# Shaping a Minibinder Against a DUF1330 Protein

An arginine on one strand of the target, a DUF1330 domain-containing protein from Pseudomonadota, marked the site by hydrogen bonding to the binder's backbone. The binder, a 90-residue minibinder, laid its second helix across the nearby helical and strand surfaces, with further contacts from its first helix and a loop. All structures and binding effects described here were computed from models, not measured.

Target sequence: MAAYFIAHGTLKDPKKMEEYVAKSGPIFAEHGGHFLTVGEVKTVLTGSHGHKRTAIFVFPDVASAEACYNSEAYRALWPLRHEAGDFDFIVMEEYGTAARKLHEDSDHAE

Starting binder sequence: SALAEARRRLRPRLARFVETHRGTLDAIDSGAASAAEQRRFIYTLMNTLYAFLFSLPPDSPEIVGLVEGAISEVIEAHPRLKRQYERMRQ

In silico complex, binder last:
């Protein structure tokens, strides 16, 4: 079952953020994670973590996402990440719904 | 403009990315890299360059296009990588 690594973030230091993403990108790829999307909060309708941006990476499974986050290589980046920005991370496992299959077969994509 | 500034910041990052990954790109160009190694490189490229958007001021559609153009530039410069990328899109 695919797993989604969801990163809600707030930028603190643009230069440190550039360094962090340059180093974390290869680590994510090594564990089978690949970029899905990034976007900006335009409207809060109800409830909020307070962050303005969200990035989502897809991993083969929860274990791969957790192994990535807990790897020695990634843990070494935690101080840099904390200097670069404030983040709330979650790993969500998808249920694998029939509705998702329908959208994958469509000519129209969001 | 925000687009001009994003372009100015992205250009040296793209150059650094290519320099850092020169060995991998050379292995791909020579045919020494496996399909799995090529796929991992494409994911590394995408992970690194799309995540660069986190370091920029609030988005516009043009800034996303700038990042996507940089990704295309790397892929188009390496015929074996381009064939791998095309296989992944099918």
């Amino acid at each position: 079952m695919a797993a989604y690594f969801i990163a809600h973030g707030t930028l603190k230091d643009p230069k440190k953020m550039e360094e962090y993403v340059a180093k974390s990108g290869p680590i994510f790829a090594e564990h089978g994670g690949h970029f899905l999307t990034v976007g900006e909060v335009k409207t809060v309708l109800t409830g909020s973590h307070g962050h303005k941006r969200t990035a989502i990476f897809v991993f083969p499974d929860v274990a791969s996402a957790e192994a990535c986050y807990n790897s020695e290589a990634y843990r070494a980046l935690w101080p840099l990440r904390h200097e670069a920005g404030d983040f709330d991370f979650i790993v969500m496992e998808e249920y694998g719904t029939a509705a998702r299959k329908l959208h994958e077969d469509s000519d129209h994509a969001e | 403009s925000a687009l001009a500034e994003a372009r100015r910041r992205l250009r040296p990052r793209l150059a650094r990315f290519v320099e850092t990954h020169r060995g991998t790109l050379d292995a791909i160009d020579s045919g020494a890299a496996s399909a799995a190694e090529q796929r991992r490189f494409i994911y590394t490229l995408m992970n690194t360059l799309y995540a660069f958007l986190f370091s920029l001021p609030p988005d516009s559609p043009e800034i996303v296009g700038l990042v996507e153009g940089a990704i295309s530039e790397v892929i188009e410069a390496h015929p074996r990588l381009k064939r791998q990328y095309e296989r992944m899109r099918q």

Each mutant carried one replacement in the binder and was compared with the working design, the best sequence up to that point.

## The middle of helix 2

M46F replaced a methionine that only grazed the target's F35. When it was introduced into the starting design, predicted binding declined. The phenylalanine also only grazed F35, so the contacts did not explain the loss.

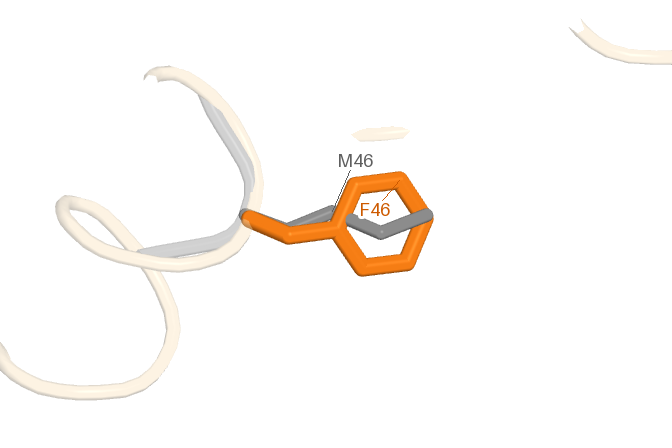
M46F is shown with the old side chain gray and the new one orange; target residues, blue in other close-ups, were too distant to draw. Here and below, any dashes link polar atoms that lie close in one sampled model; the text goes by what most predictions agree on, which may be fewer bonds.

N47T changed an asparagine that hydrogen bonded to the target backbone at G25, G33 and F35 and rested against G25 and F57. Binding was expected to be far weaker than the working design's. The mutant could not be placed reliably on the target, perhaps because the short, branched threonine could not reproduce those bonds.

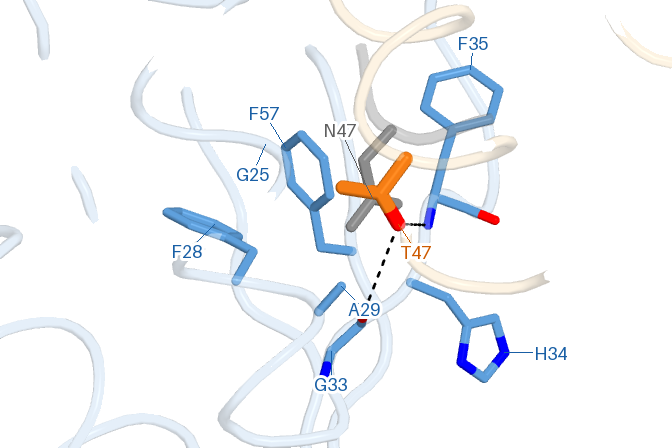
N47T is shown among target residues including G25, G33, F35 and F57.

N47Q kept the amide that bonded to the target backbone but lengthened the side chain by one carbon. Modelling suggested that this loosened binding greatly. No dependable binding geometry emerged, and the extra length plausibly put the amide out of register with its partners.

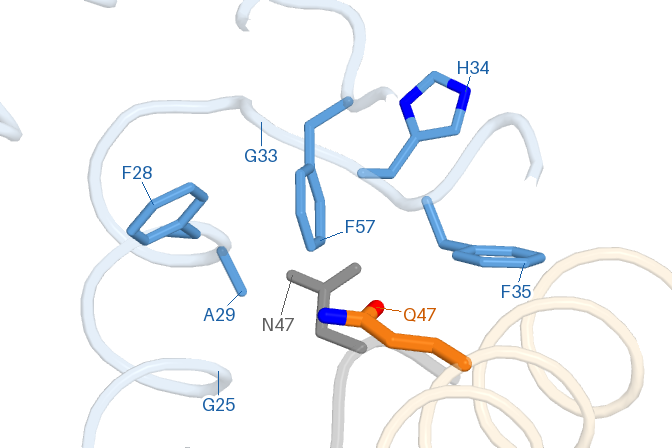
N47Q is shown with the target's G25, G33, F35, F57 and their neighbours.

Y50K exchanged a tyrosine lying against the target's F35 for lysine. The mutant's predicted grip loosened. Lysine still met F35, and the binder's Y43 gained contact with the target's A29, but a flexible, charged chain was probably a poorer partner for F35 than an aromatic ring.

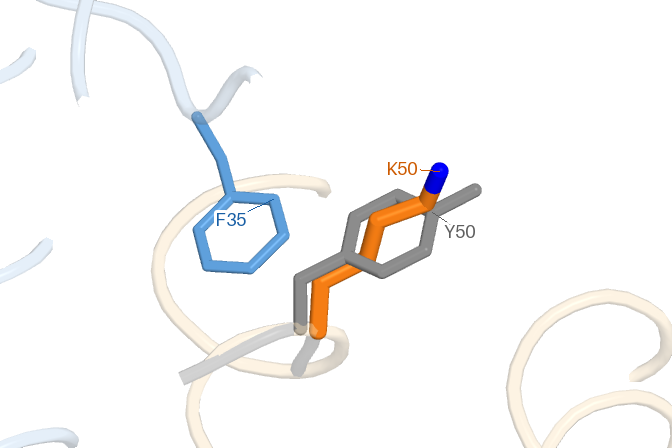
Y50K is shown beside the target's F35.

## Helix 2 and the loop beyond it

L56W enlarged a loop leucine whose backbone hydrogen bonded to the target's R53. With tryptophan in the working design, computed binding held about steady, and leucine was retained. The bond to R53 persisted, as was reasonable for an interaction made by the main chain.

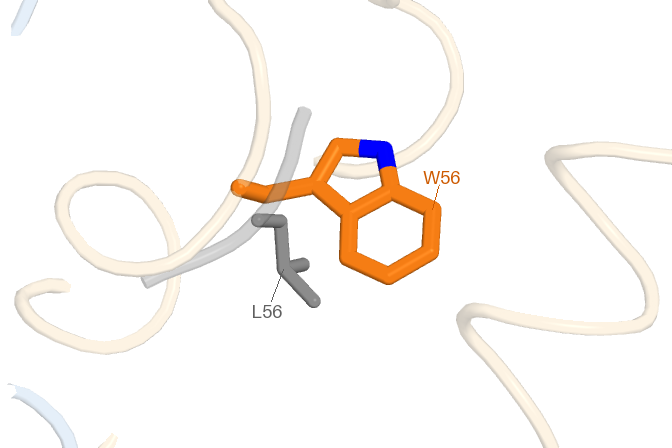
L56W is shown with no target residue near enough to draw.

N47D put a carboxylate in place of the amide that bonded to the target's G25, G33 and F35. Much weaker binding was expected for this mutant, and its position on the target was uncertain. Aspartate resembles asparagine in shape, but its charged side chain cannot donate hydrogen bonds, which likely made it a poor match for backbone carbonyls.

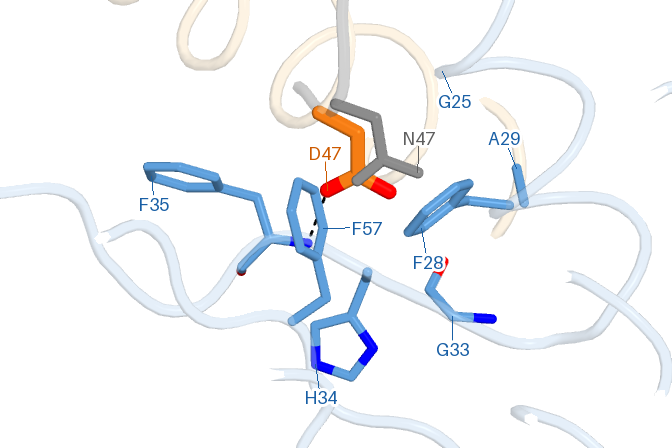
N47D is shown amid target residues including G25, G33, H34 and F35.

T48M lengthened a helix 2 residue that sat against the target's A22. The modelled complex suggested looser binding than the working design's. Methionine only brushed A22, although the binder's R13 gained a hydrogen bond to the target backbone at E18. The longer chain may have fitted this spot less neatly.

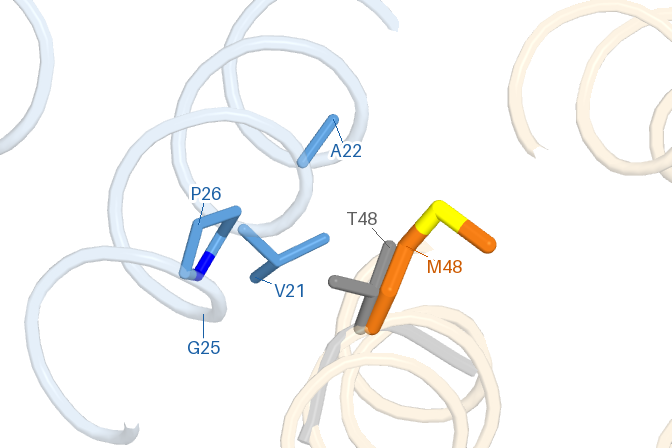
T48M is shown facing the target's V21, A22, G25 and P26.

D59V replaced a loop aspartate whose backbone hydrogen bonded to the target's E40, with the two negative side chains close together. The predicted grip tightened, and this mutant became the working design. Valine gave up the bond and lightly touched the target's R53, while the binder's P57 settled against the target's L11. Relief of charge repulsion probably outweighed the lost bond.

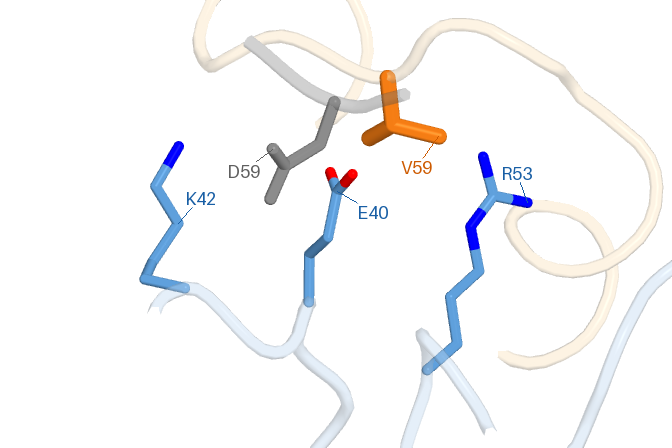
D59V is shown near the target's E40, K42 and R53.

N47A removed the amide from the asparagine, which now touched the target's H34 in addition to its earlier partners. Once alanine entered the working design, predicted binding fell sharply. The model offered no trustworthy arrangement of the complex, consistent with a need for hydrogen bonds that a methyl group could not supply.

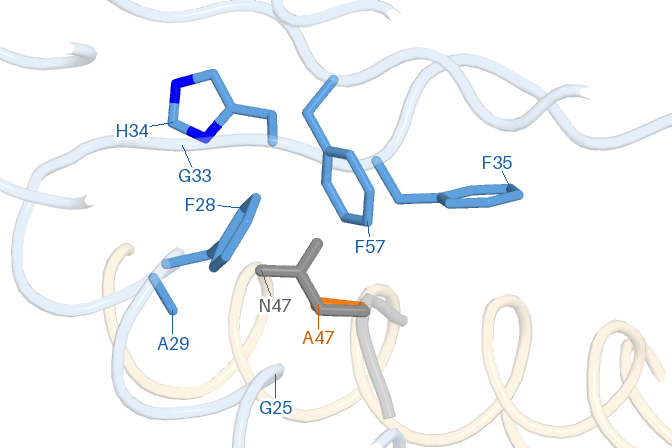
N47A is shown with target residues including G25, H34, F35 and F57.

S55E changed a serine at the end of helix 2 that nestled against the target's M17 and E18. Binding was expected to be weaker than the working design's. Glutamate kept only the M17 contact. The binder also lost R9's salt bridge and F52's packing with E18, along with P57's contact with the target's L11. A larger, negative side chain beside E18 likely disturbed the whole patch.

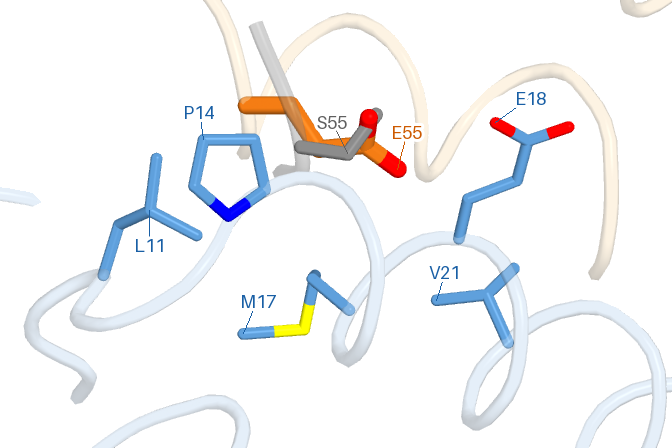
S55E is shown with the target's L11, P14, M17, E18 and V21.

## The face against the target helix

A51G removed a methyl group in helix 2 that pressed on the target's V21. The model suggested much tighter binding, and the replacement was carried forward alongside D59V. Glycine scarcely touched V21. Because glycine usually destabilizes helices, some compensating benefit seemed likely, perhaps a closer seating of the binder, but the contacts alone did not establish one.

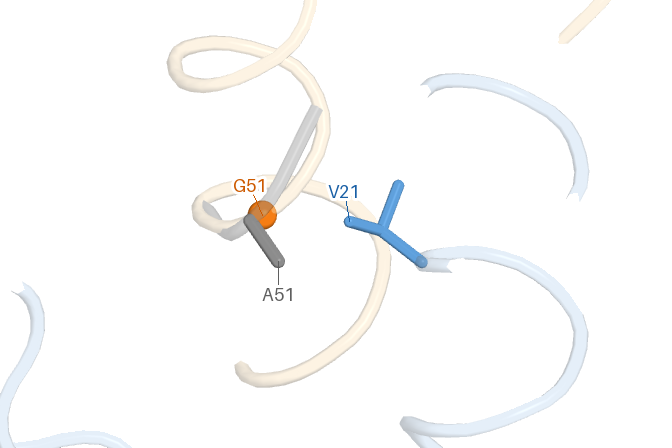
A51G is shown opposite the target's V21.

T48S trimmed a methyl group from the threonine resting on the target's A22. The computed grip slackened. Serine made only glancing contacts with the target's V21, A22, G25 and P26, which suggested that it filled the space less well than threonine.

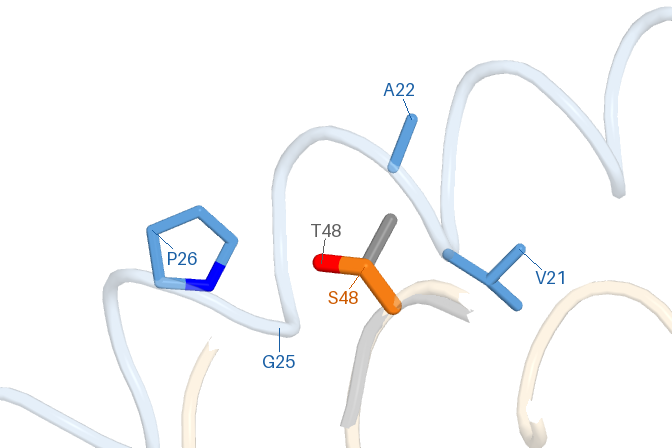
T48S is shown alongside the target's V21, A22, G25 and P26.

## The edge against the target strands

L56S placed a small polar residue where leucine's backbone bonded to the target's R53. When it was introduced, predicted binding declined steeply. Serine held no stable contact with the target. The binder's P57 traded its backbone bond to R53 for packing, and its R9 lost the salt bridge to the target's E18, though its L53 gained packing on the target's V38. Since tryptophan had been tolerated earlier, a bulky hydrophobic side chain may have helped hold the loop in shape.

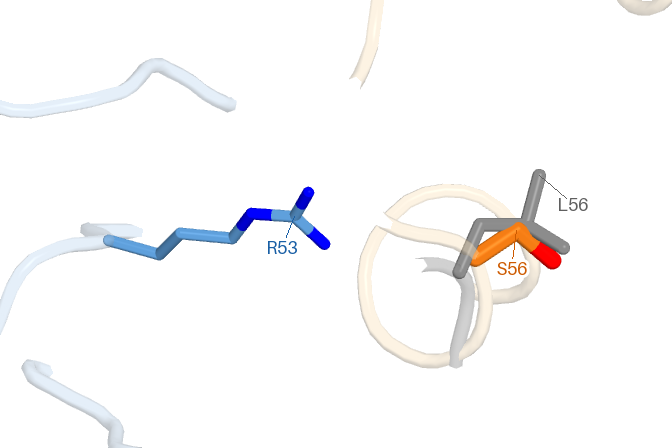
L56S is shown next to the target's R53.

L53F enlarged a helix 2 leucine that by then only skimmed the target's V38 and R53. This mutant was expected to bind more weakly than the working design. Phenylalanine packed against V38 and made a backbone hydrogen bond to R53, while the binder's F54 and S55 gained contacts with the target's T54 and P14, respectively. These added contacts left the decline unexplained.

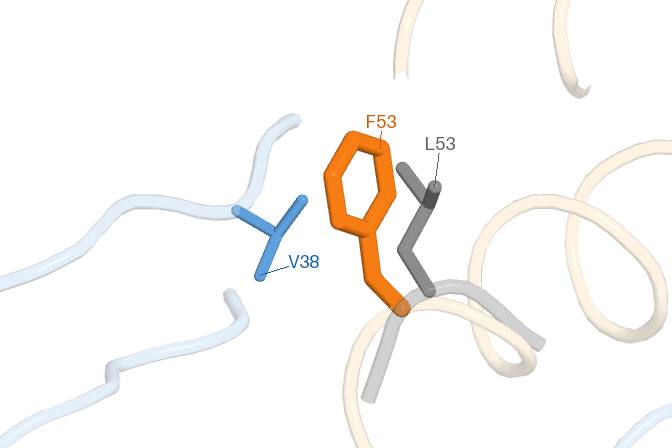
L53F is shown beside the target's V38.

## The surface around the target's A22

T48Y put a large aromatic ring in place of the threonine against the target's A22. The modelled complex pointed to far looser binding. Tyrosine still lay on A22, and the binder's L53 gained contact with the target's V38. Taken with methionine and serine, the result suggested a space suited to threonine's size and branched shape.

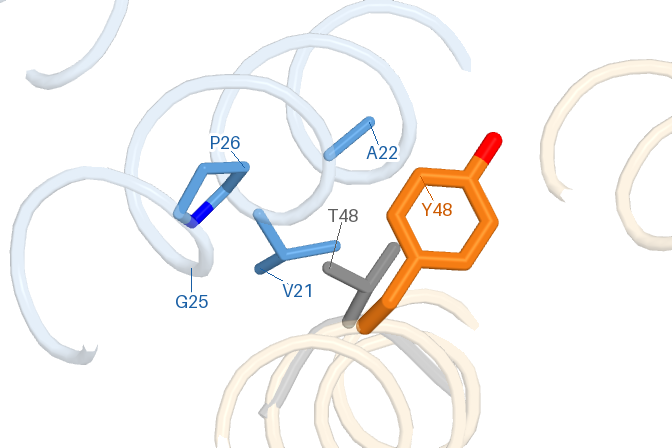
T48Y is shown against the target's V21, A22, G25 and P26.

R13F replaced a helix 1 arginine that leaned on the target's E18 and formed a salt bridge with it. The predicted grip tightened, and the replacement was kept. Phenylalanine spread across the target's E18, V21 and A22, while the binder's T48 lost its packing on A22. Covering this largely nonpolar patch apparently repaid the loss of the salt bridge.

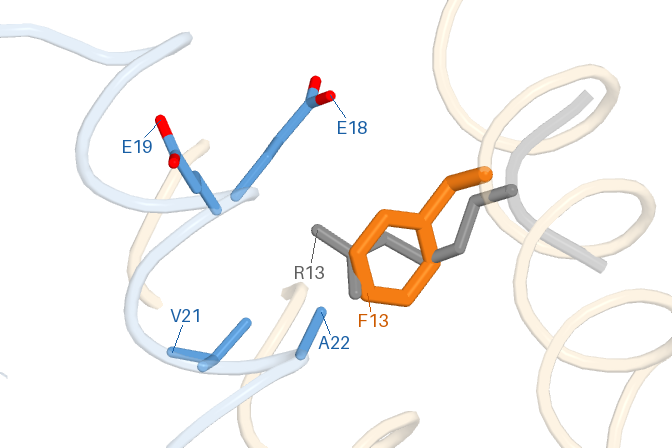
R13F is shown with the target's E18, E19, V21 and A22.

## The interface as a whole

The best design combined D59V, A51G and R13F. It was predicted to bind far better than the start, and its interface was modelled with confidence.

Final binder sequence: SALAEARRRLRPFLARFVETHRGTLDAIDSGAASAAEQRRFIYTLMNTLYGFLFSLPPVSPEIVGLVEGAISEVIEAHPRLKRQYERMRQ

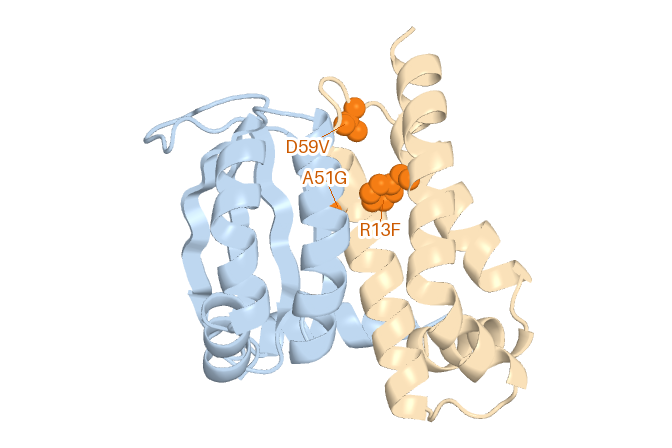
The final complex is shown with the target pale blue, the binder pale orange and the side chains that differ from the start as orange spheres.

The predictions favored asparagine at binder position 47, bonded to the target backbone at G25, G33 and F35; every alternative tried fared far worse. They also favored tyrosine over lysine at 50 against the target's F35, phenylalanine over arginine at 13 across the target helix, glycine over alanine at 51, and compact threonine and serine at 48 and 55. The binder's F54 lay among the target's G9, M17, V38, R53, A55 and F87, and its R9 paired with the target's E18, although neither position was varied.

In the loop, the models preferred a bulky hydrophobic residue at 56, with the backbone of 56 and 57 bonded to the target's R53. They disfavored acidic side chains at 55 and 59, near the target's E18 and E40, and aromatic replacements at 46, 48 and 53. Overall, they favored side chains matched in size, charge and hydrogen bonding over those that merely added contacts.